Engineer: The target is a lipocalin-like domain-containing protein from Cystobacterineae.

Target sequence: MLKDELVGTWKLLSMEYVQPDGRRNHPFGIHLLGCLMYDAHGNMSVQLMRKDRASFESPDPLASQPQETKAAMDGATFYFGTYSVDEETRVVSHAIEGSLFPNWQGVVQRRHAVVEAEKLSLRTEPMPFKGSHGVMVLTWRRLTGRAGTPGH

Starting binder: LEELLERFRRAAAGDDEEDFKLAQRLFNEILAEIEESDDDDDDYLIPIAFQMYQQLEASRQRVERRQ

Analyst: All structures and effects of sequence changes here are computed, not measured.

Engineer: Is a binder with I to V at position 34 and I to S at position 46 an improvement over the starting design?

Analyst: No, it's predicted to be a step backward. Binder I34 rests against target F129 and K130, while I46 nestles among target Y17, N25, P27 and F129. The binder shifts to a different pose, where V34 has no lasting contact and S46 meets target F28. Small, polar serine probably can't fill that largely hydrophobic site. The starting design remains the parent.

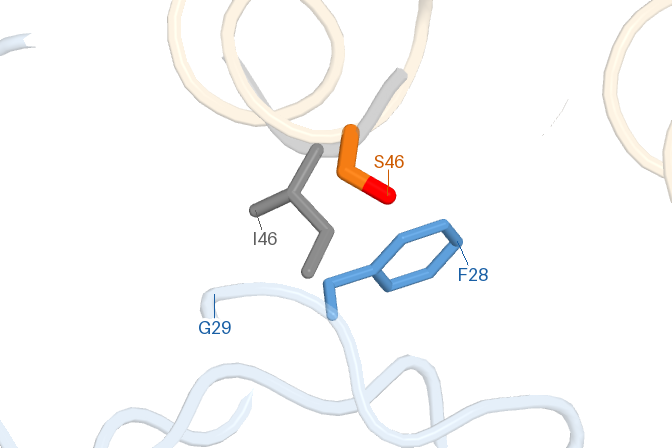
I to S at position 46 near target F28 and G29, with the old binder laid onto the new pose, the old side chain gray, the new one orange and target residues blue. These views use one predicted model apiece and draw its polar contacts as dashes; only those that persist from model to model count as bonds in the text.

Engineer: How would Q to V at position 54 and R to L at position 62 change the interaction?

Analyst: They likely wouldn't change it. Valine leans on target W104 as glutamine does, and L62 gives up only a glancing contact with target N103. Neither original side chain appears essential, and the parent stays.

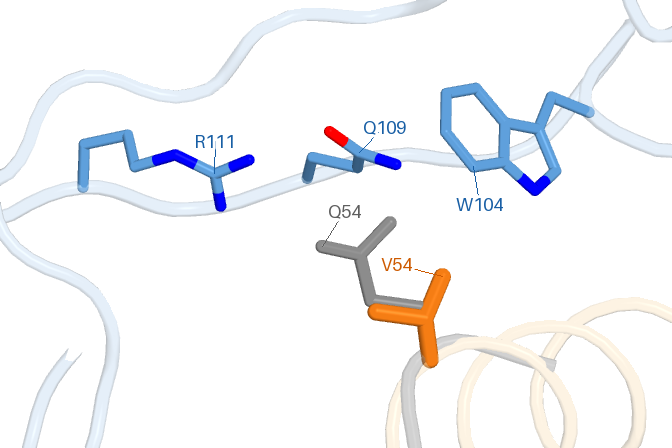
Q to V at position 54, with target W104, Q109 and R111.

Engineer: Would D to Q at position 38 and A to L at position 58 make the binder better?

Analyst: Probably not; it looks far worse, with no reliable pose predicted. Binder D38 is a loop residue with no steady target contact, while A58 lies against target V107. Leucine may be too bulky where a methyl group fits, although the loop edit could contribute. Both are dropped.

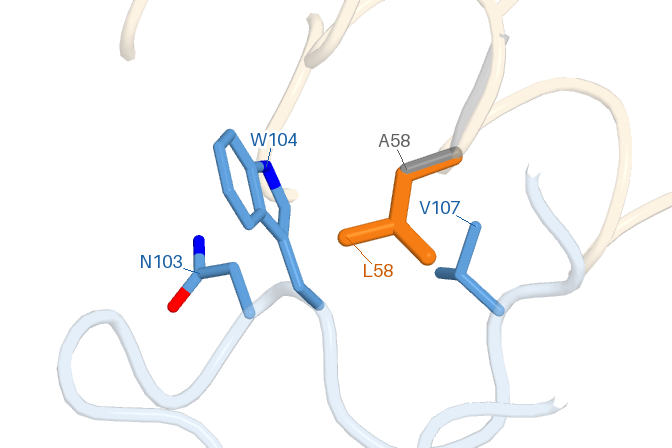
A to L at position 58, laid onto the parent's pose, with target N103, W104 and V107.

Engineer: Does D to S at position 42 with D to P at position 43 improve on the parent?

Analyst: No, it's predicted to be on par, so the parent stays. Binder D42's salt bridge to target K130 and D43's hydrogen bond to target N25 disappear. S42 touches target F129 instead, and P43 grazes target P27. Binder S37 and D39 now hold the lysine through hydrogen bonds and a salt bridge, which may compensate.

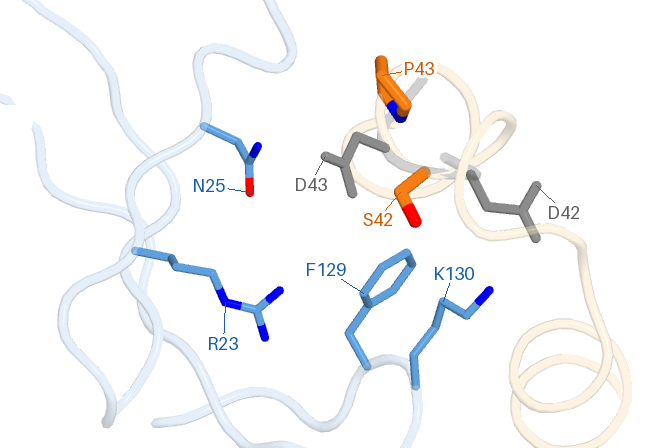
D to S at position 42 and D to P at position 43, with target R23, N25, F129 and K130.

Engineer: What would E to D at position 35 and R to K at position 62 do to binding?

Analyst: They likely wouldn't change it. Both edits preserve charge. The shorter D35 still lies against target K130, and K62 loses only arginine's faint touch on target N103. Neither is kept.

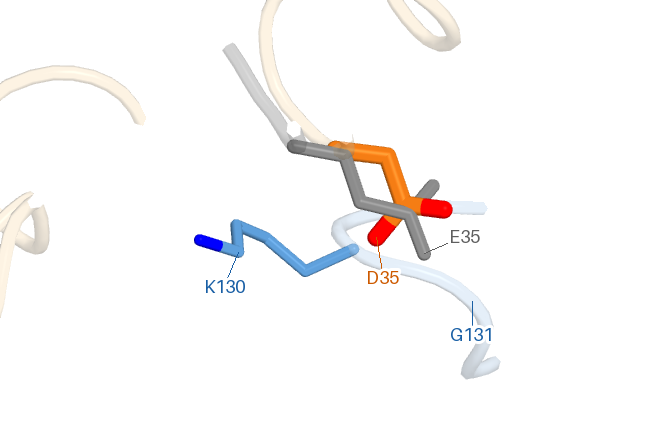
E to D at position 35, with target K130 and G131.

Engineer: Would E to K at position 35 and Y to W at position 53 help?

Analyst: Probably, yes. Binder K35 keeps the contact with target K130 and extends to G131. Y53 hydrogen bonds to the backbone of target P126 and packs against M127 and P128. Tryptophan loses that bond but spreads across target E125 through P128. The broader ring and the lysine's reach could each help, and their effects can't be separated here. This design becomes the parent.

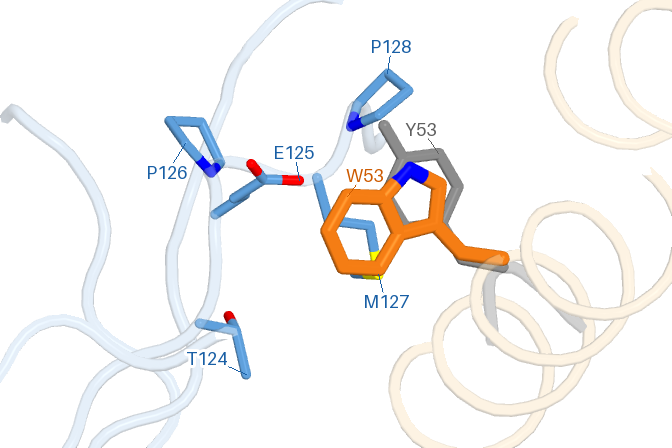
Y to W at position 53, with target T124 through P128.

Engineer: Is D to E at position 43 with W to F at position 53 an improvement?

Analyst: No, the prediction is level with the parent, which stays. Binder E43 keeps the hydrogen bond to target N25 and adds one to the H26 backbone. F53 loses target E125 but still covers P126, M127 and P128. Either a smaller aromatic ring suffices, or the edits offset each other.

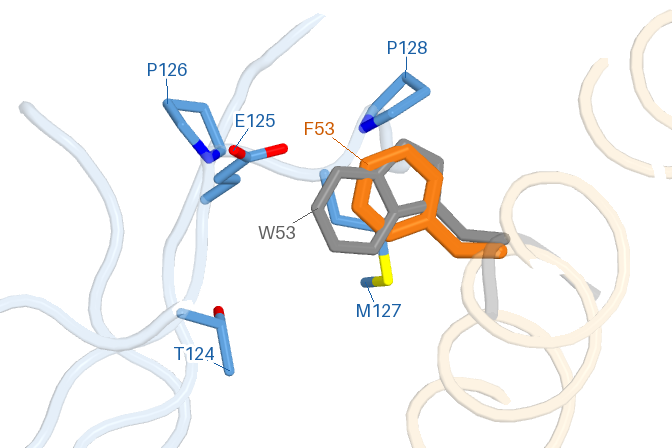
W to F at position 53, with target T124 through P128.

Engineer: How would D to E at position 43 affect binding alongside Q to S at position 54?

Analyst: The pair likely wouldn't change it. E43 again bonds to target N25 and the H26 backbone. Serine still touches target W104 but loses the hydrogen bond that Q54 makes to target Q109 in this parent. Two level results suggest that lengthening the acid at 43 buys little. The parent stays.

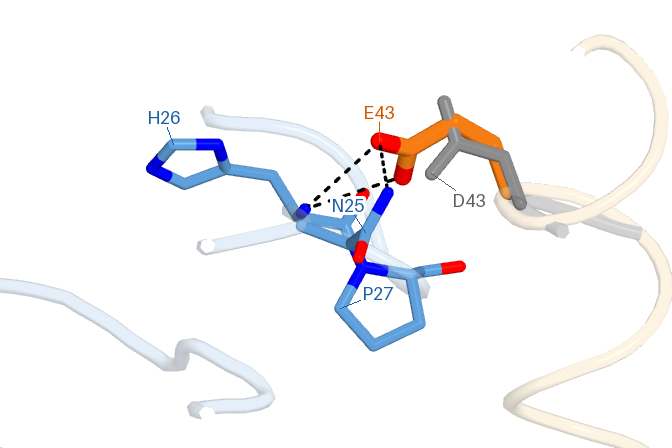
D to E at position 43, with target N25, H26 and P27.

Engineer: Would I to L at position 34 and I to M at position 46 make a better binder?

Analyst: Probably not; it looks worse. L34 only brushes target F129 and K130, where isoleucine sits firmly. M46 keeps all of isoleucine's partners, yet further along the helix, binder A49, F50 and W53 lose target M127, T124 and P126, respectively. Shape may matter as well as hydrophobicity, with these side chains seating the helices differently. Both isoleucines stay.

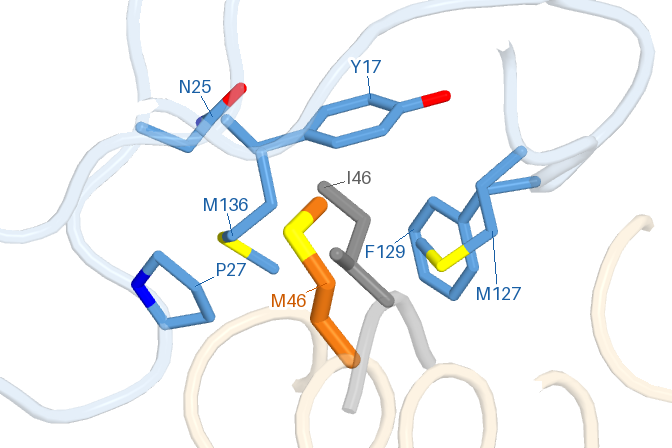
I to M at position 46, with target Y17, N25, P27, M127, F129 and M136.

Engineer: Does D to Y at position 43 with A to Y at position 49 beat the parent?

Analyst: No, it's a large predicted step backward. Y43 lies along target N25, H26 and P27, trading the N25 hydrogen bond for one to the H26 backbone. A49 fits against target M127 and F129, but Y49 retains only F129, and binder I46 loses target N25. Since position 43 tolerates other edits, I suspect crowding at 49, though neither tyrosine is tried alone. Both are dropped.

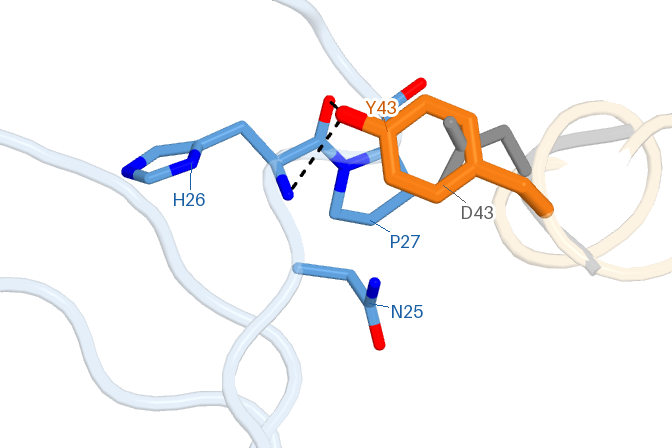
D to Y at position 43, with target N25, H26 and P27.

Engineer: How would I to V at position 34 and K to E at position 35 change the interaction?

Analyst: They likely wouldn't change it, and the parent stays. Valine keeps target F129 and K130 this time, while E35 keeps K130 but loses G131. Binder S37 and D38 gain hydrogen bonds to that lysine. Valine's acceptability here points toward S46 as the trouble in the first design. The result also suggests that position 35 doesn't require a positive charge.

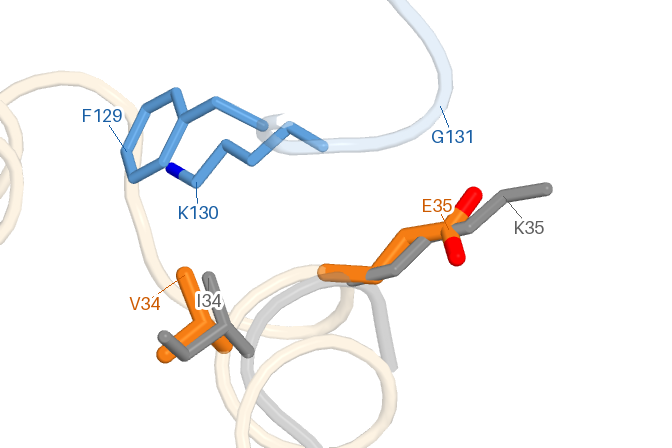
I to V at position 34 and K to E at position 35, with target F129, K130 and G131.

Engineer: Would P to A at position 47 and Q to E at position 51 make the binder better?

Analyst: Probably, yes. Alanine packs against target P27 and F28 just as proline does, and E51 gives up a marginal contact with target W104. Nearby, binder D43 gains contacts with target H26 and P27, including a hydrogen bond to the H26 backbone, though A49 loses target F129. Alanine restores a backbone NH and may let the helix settle better, but the new charge could also matter. This is the new parent.

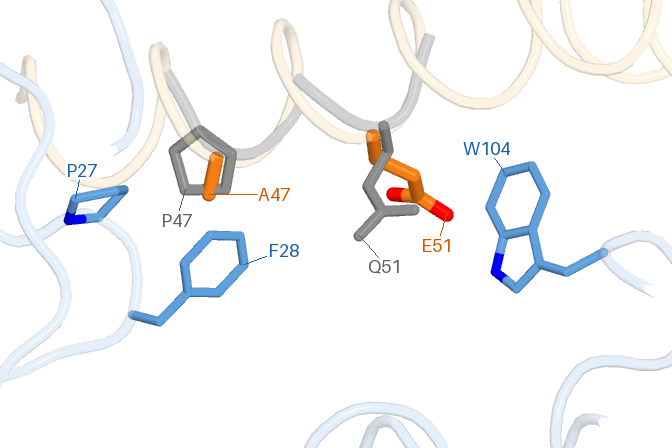
P to A at position 47 and Q to E at position 51, with target P27, F28 and W104.

Engineer: Is F to Y at position 27 with L to V at position 45 an improvement?

Analyst: No, it's predicted to be a step backward. Binder Y27 swaps packing on target P128 for a hydrogen bond to its backbone. V45 still touches target F129, but binder L31, I34 and D39 lose their hold on target P128, F129 and K130, respectively. Valine is shorter than leucine and less suited to helices, so it may loosen this region. Neither edit carries forward from this design.

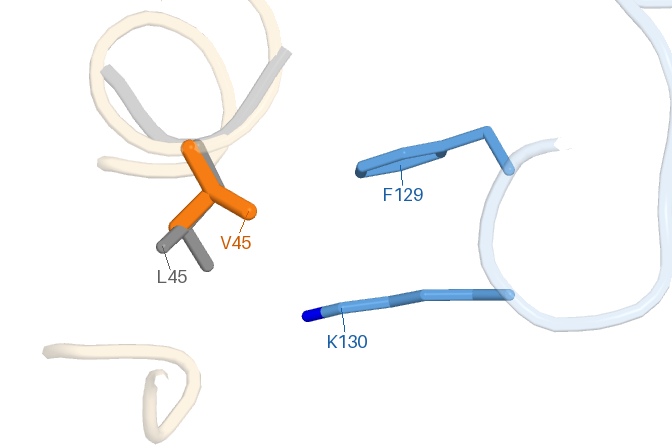
L to V at position 45, with target F129 and K130.

Engineer: What would D to R at position 39 and D to N at position 43 do to binding?

Analyst: They likely wouldn't change it. Binder residue 39 bonds to target K130 through its own backbone, which arginine can do equally well. N43 reproduces aspartate's contacts with target N25, H26 and P27. Neither negative charge seems necessary, and the parent stays.

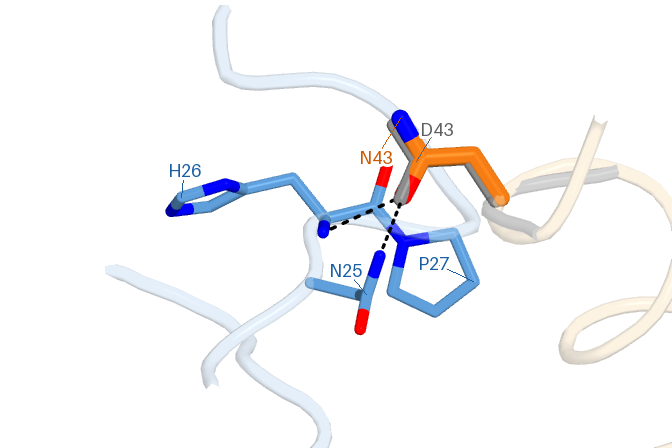
D to N at position 43, with target N25, H26 and P27.

Engineer: Would F to Y at position 27 with K to R at position 35 help?

Analyst: Probably, yes, and this design becomes the parent. Binder R35 reaches target G131 as well as K130, whereas lysine in the previous parent meets only K130. Y27 merely skims target M127 and P128, giving up phenylalanine's packing. Binder F50 gains target M15 but loses T124, and A49 loses M127. Arginine's reach is a plausible explanation, but Y27 appears in both a worse and a better design, so its contribution is unclear.

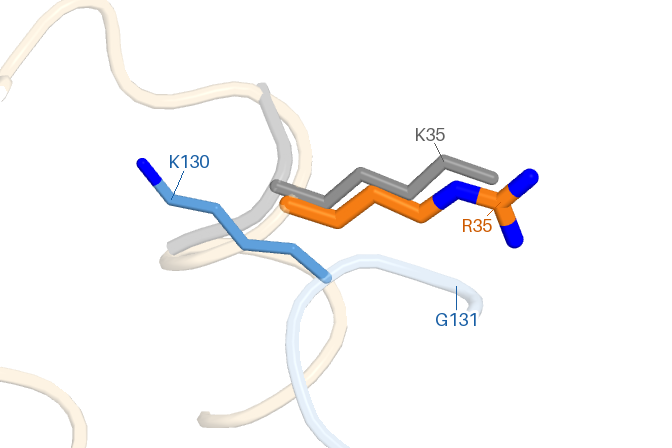
K to R at position 35, with target K130 and G131.

Engineer: Does L to Q at position 31 with Q to E at position 61 improve on the parent?

Analyst: No, it's predicted to be far worse. Q31 replaces leucine's packing on target P128 with a hydrogen bond to that residue's backbone. E61 keeps its bond to the target V108 backbone and gains a salt bridge to R110, but loses V107. Binder R35 and A58 also lose target G131 and W104, respectively. The new polar contacts may not repay the lost packing and the cost of shedding water. Both edits are dropped.

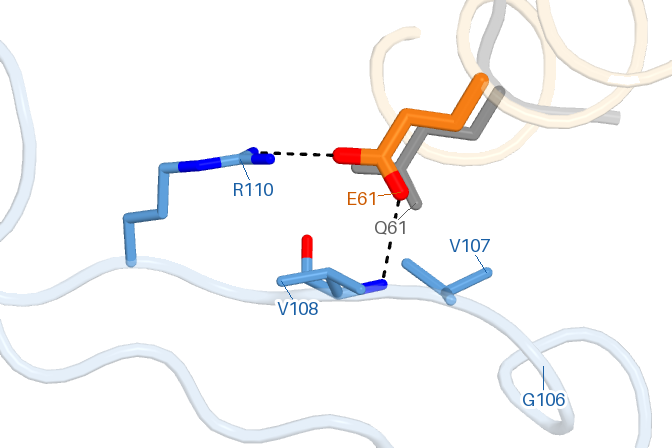
Q to E at position 61, with target G106, V107, V108 and R110.

Engineer: Which design comes out best overall?

Analyst: The current parent, which is predicted to bind far better than the start. It carries F to Y at position 27, E to R at position 35, P to A at position 47, Q to E at position 51 and Y to W at position 53.

Final binder: LEELLERFRRAAAGDDEEDFKLAQRLYNEILAEIRESDDDDDDYLIAIAFEMWQQLEASRQRVERRQ

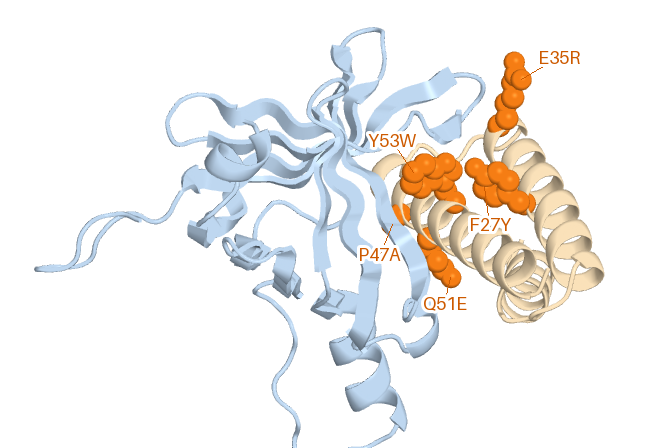
The whole final complex, with the target pale blue, the binder pale orange and side chains that differ from the start as orange spheres.

Engineer: What does this target want from a binder?

Analyst: The predictions favor well-fitted hydrophobic packing. Binder L31, I34 and L45 hold the target's P128 to K130 stretch, I46 sits among target Y17, P27 and F129, and F50 covers target M15, F28, M127 and M136. They favor an aromatic ring at binder position 53 against target M127, arginine at 35 reaching target G131, and alanines at 47, 49 and 58. Binder Q61 and R65 add hydrogen bonds to the target backbone at V108 and G106. Binder positions 39, 42, 43, 54 and 62 look more forgiving.

Because the edits come in pairs, individual assignments remain inferences. Still, the predictions argue against bulk at binder positions 49 and 58, shortening L45, replacing I46, and trading packing at 31 and 61 for extra polar bonds.